The target was a bacterial PASTA domain-containing protein, possibly a single domain of it: MAVQGTPTVSGGQTTGTLSCAGPASSALADLTAMLNEAGYETKWELTGTDDLNRTATLVGSTASSELRATIDDADGMCQQVRFTYTD

The starting nanobody, numbered sequentially rather than by an antibody scheme, was: QVQLQESGGGLVQAGGSLRLSCAVSGSTFGIELLGWYRQAPGKQREFVASIFSGGYTIYRDSVKGRFTISRDNAKNTVYLQMNSLKPEDTAVYYCNALDSRGKYSRGAEDYWGQGTQVTVSS

Folding the sequences together gives this model.
């Protein structure tokens, strides 16, 4: 999983995308582990019902920074991860 | 160290329903992701559905609205409720668990069950 293109930086916030492959759920699990290794605490922010309409944001945080990530999937397969980083 | 045991497969007519179960045993600490894959004869294994420990679910598009994945954390069991079954759903269904506890999660271990046959007749 690697940064695609050039992230946008504005107002202390960095927005970008990460490349991914395989099942979207596996990509999210991998990102969670990568964030934990880098010292982030992680949690899921879930909105909607727990049926077909759930939307999930993976949130990683330290004392001074926050990363928010969502996965774009097609047919359950990861297409890209959109992220916003704030320090 | 993690063992998965599927059950609930069988023969069903098109339009029917089945519920698959997967009991997860052994050292389950750190298992973030549970899921179902399937493999029809002569085809590659394909993703069906998955559920995170926090309840987030992801589905293959062709099963959305027909299949529901759920988990019972007290029983360490994951379920796949399959409704409106079609002949193209015929496959061996495999339960899968991903252990991502390590600091080097890219080498994380996948665990697979033995599979359970689902056959949907027209």

All structures and binding outcomes here were computed, and none came from an assay.

The first mutant was K103Y, in CDR3, where the lysine only grazed target E37. With this substitution, predicted affinity fell below that of the start. The mutant had no reliable pose, so contacts could not explain why.

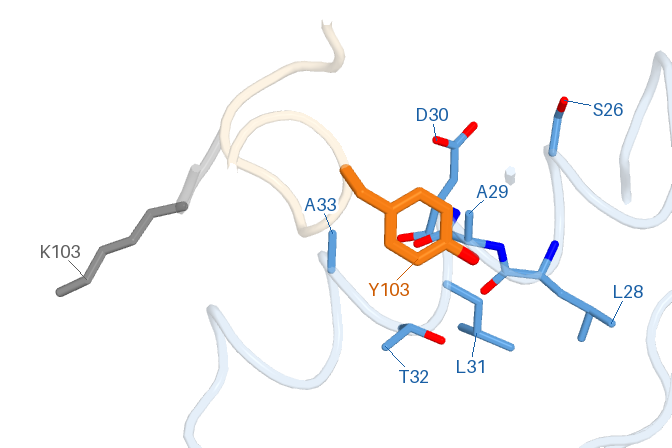
K103Y near target A29, D30 and A33, with the old side chain gray, the new one orange and the target blue. Dashes in these pictures mark polar contacts in a single prediction; the text follows the consensus of the predictions, so the two can differ.

L33Y replaced a CDR1 leucine resting on target S25. The consequence for predicted complex formation was a loss. No dependable pose emerged; tyrosine may have been too bulky against this helix.

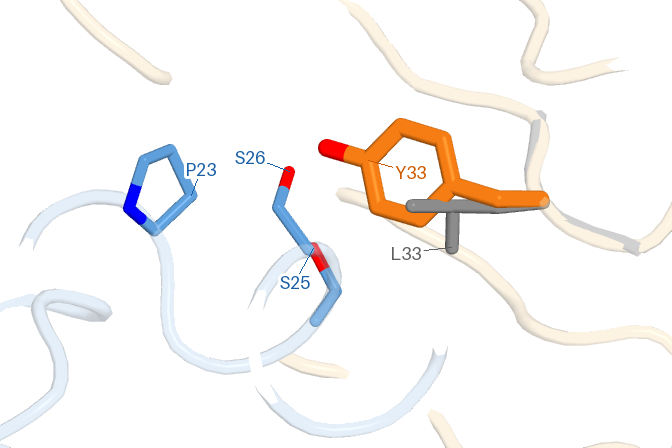
L33Y with target P23, S25 and S26.

L98H changed a CDR3 leucine that brushed target A29. The predicted binding outcome was a large gain, and this mutant became the running best. Histidine packed on target S26 and hydrogen-bonded to D30, which binder S100 now also engaged. A hydrogen-bond donor probably suited this exposed carboxylate better than leucine had.

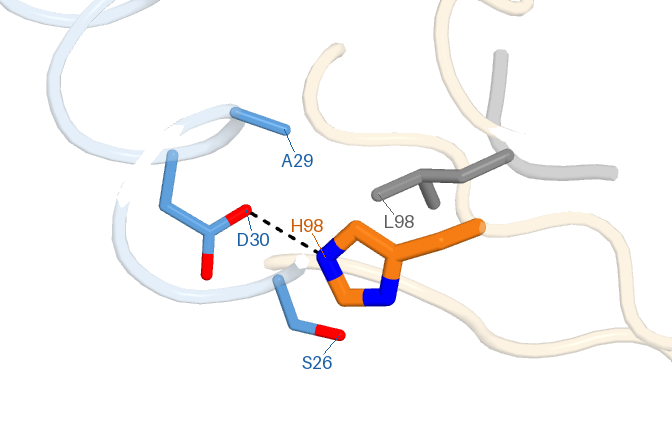
L98H with target S26, A29 and D30.

Y56F/H98N/A108R altered that histidine, a CDR2 tyrosine lying on target L46 and A56, and a CDR3 alanine at the fringe of target D30. In sum, it was a large predicted setback. With no trustworthy pose, the three substitutions could not be judged separately.

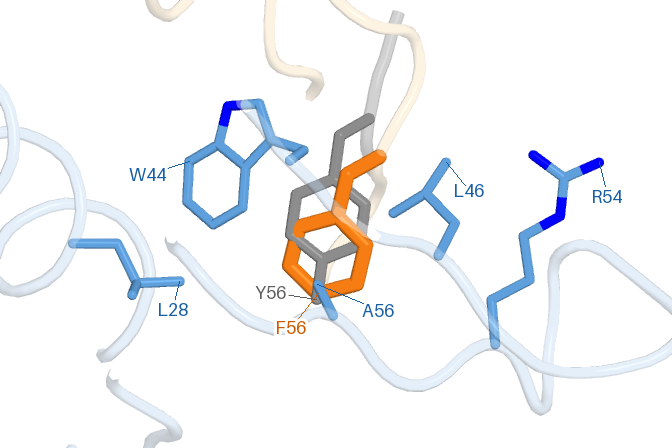
Y56F with target L28, W44, L46 and A56.

L33I/H98F/K103Y changed the leucine on target S25, the histidine on target S26 and D30, and a lysine now without a lasting contact. The outcome for predicted binding was a steep decline, with no settled pose. Phenylalanine could not have kept the hydrogen bond to D30, which may have contributed.

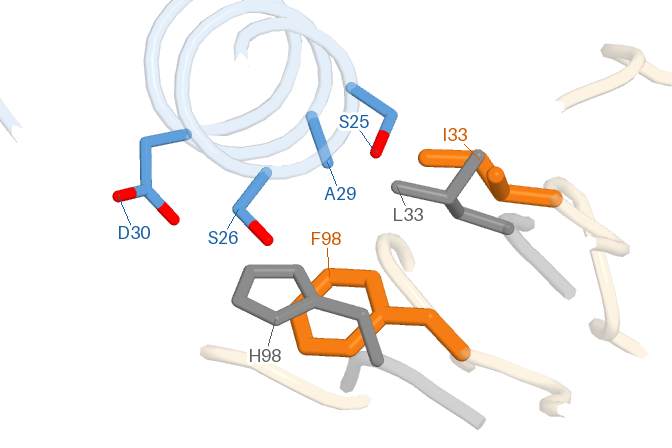
L33I/H98F with target S25, S26, A29 and D30.

G55R/K103Y/Y104F modified one CDR2 and two CDR3 positions, none then in steady contact. Predicted affinity rose, making this the running best. R55 packed on target W44, Y103 on D30 and M34, and F104 on M34 and E37; both aromatics also made backbone hydrogen bonds to E37. Covering exposed tryptophan and methionine plausibly helped, though no single substitution could be credited. K103Y had done poorly alone, so its effect may have depended on context.

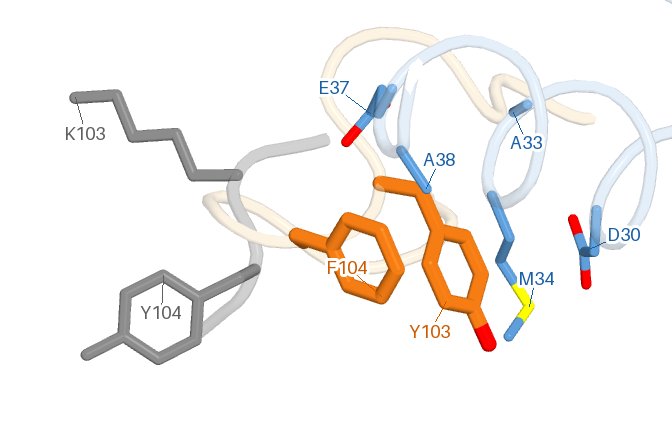
K103Y/Y104F with target D30, M34 and E37.

R55M replaced the arginine on target W44. With the binder carrying methionine there, predicted affinity fell. M55 made no stable contact, and binder S53 also left W44. Arginine's flat, charged end may have suited the indole ring better.

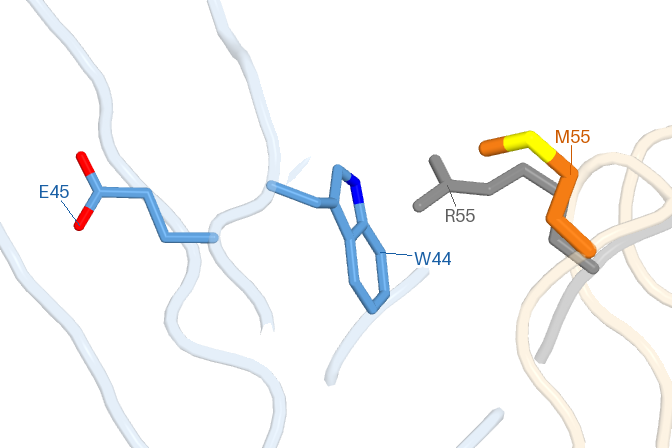
R55M with target W44 and E45.

S50P changed the CDR2 serine hydrogen-bonded to target S25. The consequence for modelled complex formation was a large loss, and no reliable pose remained. Proline removed the hydroxyl and may also have distorted the binder's strand.

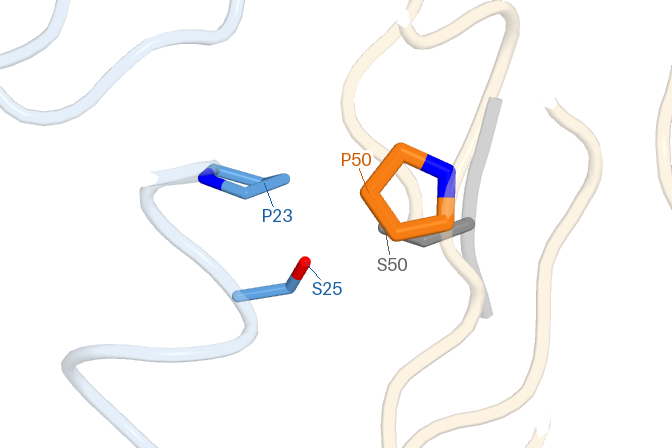
S50P with target P23 and S25.

H98L restored the original leucine in place of the histidine on target S26 and D30. Against the running best, the predicted outcome was a large loss, without a dependable pose. This reversal supported the inference that the bond to D30 mattered.

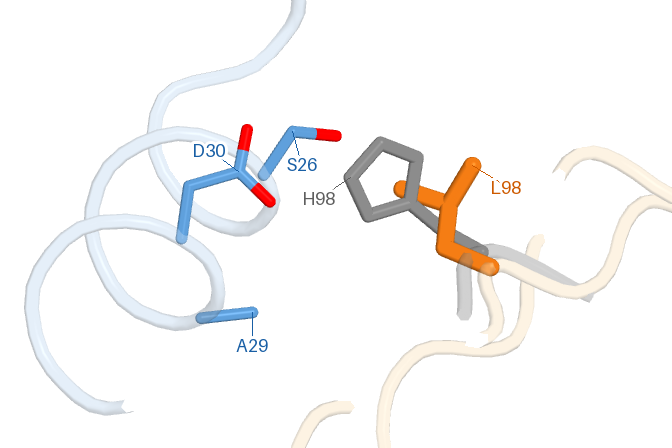
H98L with target S26, A29 and D30.

F52N/S53R/G102A altered a CDR2 phenylalanine on target L28, A29 and W44, a serine on W44, and a CDR3 glycine whose backbone bonded to E37. It amounted to a major predicted setback. N52 only skimmed W44, R53 and A102 held no contacts, and binder R55 slipped off W44. Uncovering this hydrophobic patch was a likely cause.

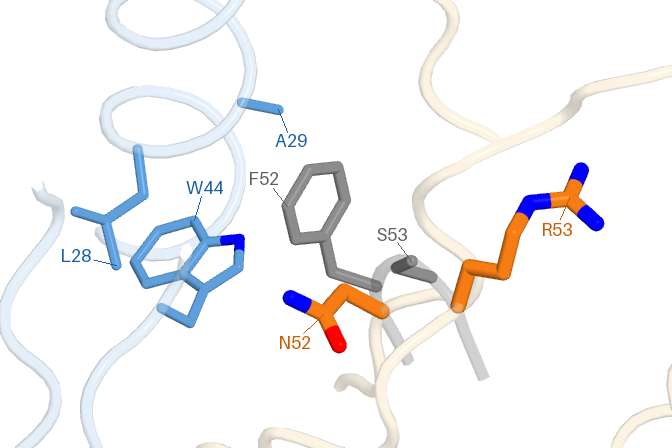
F52N/S53R with target L28, A29 and W44.

F52Y/S100N/G102S changed the same phenylalanine and glycine, plus the CDR3 serine bonded to target D30. The outcome for predicted binding was an improvement, and the mutant became the running best. Y52 kept the ring's contacts, while S102 gave up the bond to target E37. N100 bonded to target D30 and the A29 backbone and packed on A33; binder Y103 and F104 extended to A33 and A38, respectively. Fuller coverage of the helix may explain the combined gain.

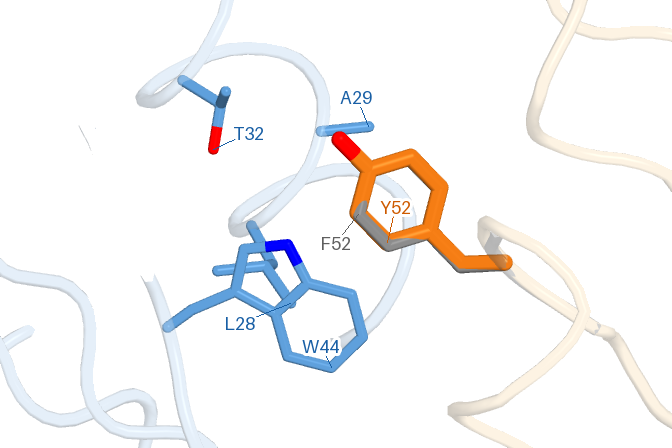
F52Y with target L28, A29, T32 and W44.

Y52S/R55G/F104Y modified the tyrosine on target L28, A29 and W44, the arginine on W44, and the phenylalanine on M34, E37 and A38. Predicted affinity fell sharply. S52 and G55 lost their contacts, whereas Y104 stayed on M34 and E37 and added a bond to the M34 backbone. The stripped patch around W44 was the likelier problem.

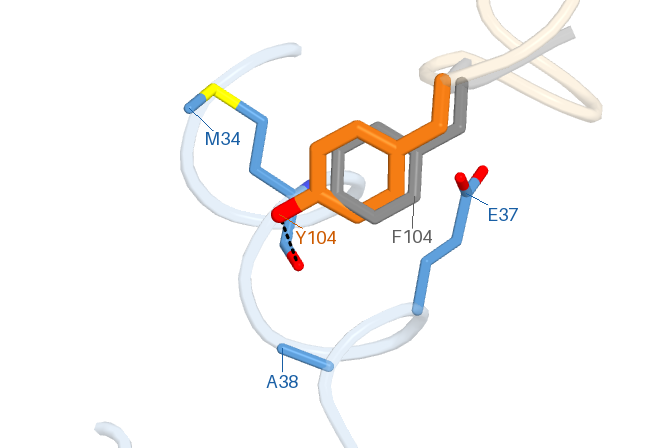
F104Y with target M34, E37 and A38.

R55I/S102R/F104R replaced that arginine and phenylalanine, along with the serine grazing target E37. With all three, predicted affinity held about steady, and the running best stayed. I55 still packed on target W44, while R104 kept only its backbone bond to E37. Neither new arginine formed a salt bridge, and the contacts did not explain why the lost packing was tolerated.

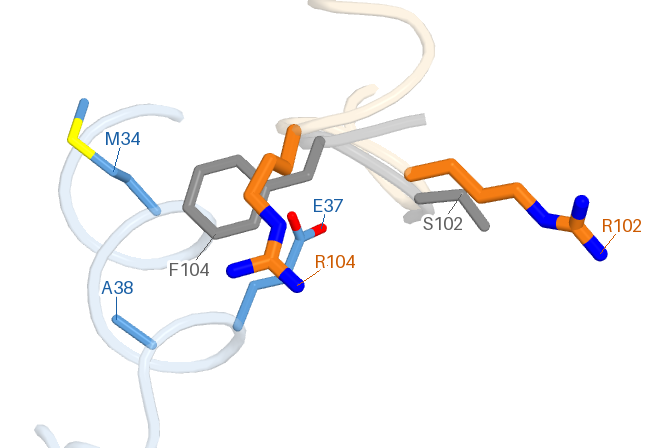
S102R/F104R with target M34, E37 and A38.

S50R/R55N/I58L changed the serine bonded to target S25, the arginine on W44, and a CDR2 isoleucine on D73 and G76. The consequence for predicted complex formation was a large loss, with no credible pose. Arginine may have crowded the space serine had occupied, but it was not tried alone.

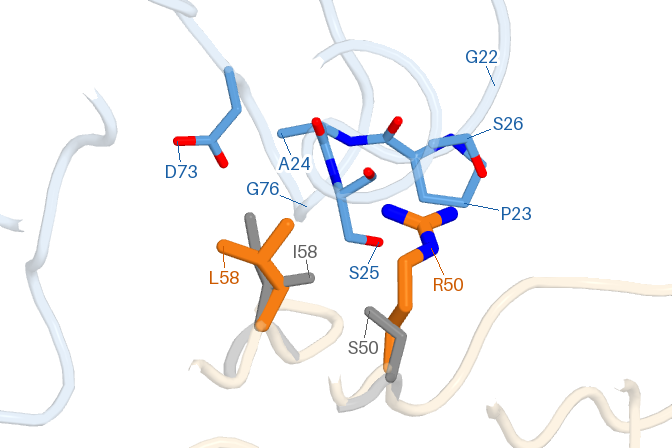
S50R/I58L with target P23, S25, D73 and G76.

R55G alone removed the side chain lying on target W44. Relative to the running best, the predicted binding outcome was a loss. G55 made no lasting contact, and binder F47 left target P23 and M77. As with methionine, losing W44 seemed to shift the wider interface.

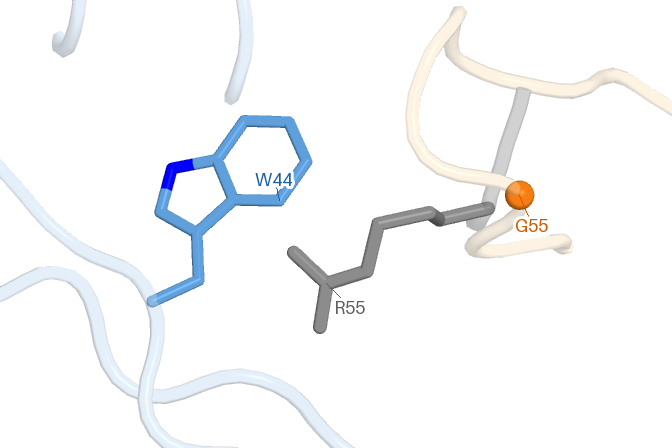
R55G with target W44.

Y56R replaced a tyrosine that by then touched target S25, L28, W44, L46 and A56. The result was a large predicted setback, without a reliable pose. A flexible, charged side chain probably filled this mostly hydrophobic site poorly.

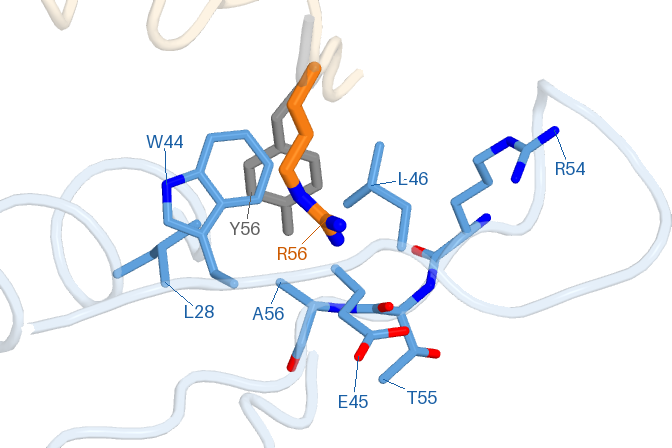
Y56R with target L28, W44, L46 and A56.

H98R/R101L/Y103T altered the histidine bonded to target D30, a CDR3 arginine brushing E37, and the tyrosine spanning D30, A33, M34 and E37. The outcome for predicted binding was a decline. R98 formed a salt bridge with D30, but L101 and T103 held no contacts. The new charge pair apparently did not offset the lost aromatic packing.

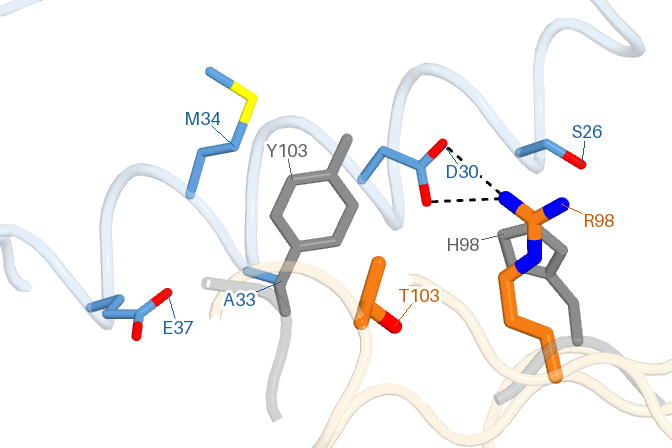
H98R/Y103T with target D30, A33, M34 and E37.

R55S/Y56L/F104S modified the arginine on target W44, the tyrosine around L28 and L46, and the phenylalanine on M34, E37 and A38. Predicted affinity fell. S55 hardly reached W44, L56 kept only W44 and A56, and S104 traded its packing for an extra hydrogen bond to E37. The smaller side chains probably buried too little surface.

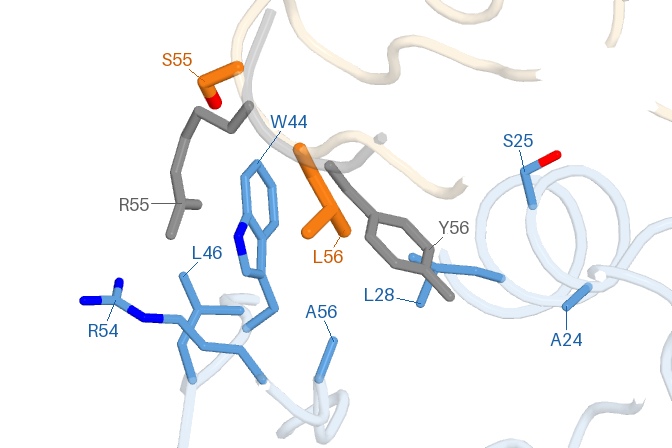
R55S/Y56L with target L28, W44, L46 and A56.

Y59R changed a CDR2 tyrosine loosely touching target L52, D75 and G76. With arginine there, predicted affinity was about unchanged, and the substitution was not kept. R59 hydrogen-bonded to the target D50 backbone and, through its own backbone, to N53. Such exposed bonds may have done little more than replace bonds to water.

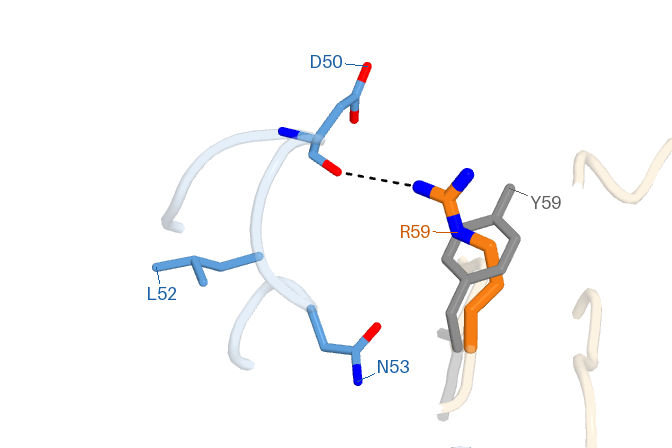
Y59R with target D50, L52 and N53.

The best design overall carried F52Y/G55R/L98H/S100N/G102S/K103Y/Y104F. It had a confidently modelled interface and was predicted to bind far better than the start: QVQLQESGGGLVQAGGSLRLSCAVSGSTFGIELLGWYRQAPGKQREFVASIYSGRYTIYRDSVKGRFTISRDNAKNTVYLQMNSLKPEDTAVYYCNAHDNRSYFSRGAEDYWGQGTQVTVSS

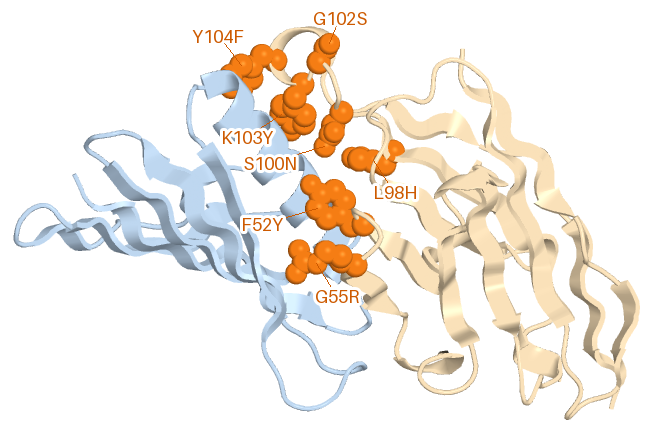
The final complex, with the target pale blue, the binder pale orange and the side chains that differ from the start as orange spheres.

The predictions favored a binder that covered the target's helix from S25 to A38 and the adjoining hydrophobic patch at L28, W44 and L46. On the patch, they favored aromatic rings at binder positions 52 and 56 and a side chain at 55 that stayed on W44: arginine did, as did isoleucine in one combination. At target D30 they favored hydrogen-bond donors, with binder H98 the best-supported choice and N100 beside it. Farther along the helix, binder Y103 and F104 covered target M34 and made backbone bonds to E37, although the ring at 104 appeared more replaceable.

Binder L33 and S50 were best left alone against target S25. Framework residues F47, R60, D61 and K64 also met the target, around P23, L52 and D75 to M77, but were never varied. The predictions argued against tyrosine at binder position 33, proline at 50, leucine at 98, arginine at 56, and mutants that shrank the rings at 52, 56 or 103. New hydrogen bonds or salt bridges brought no predicted gain in mutants that also gave up those rings.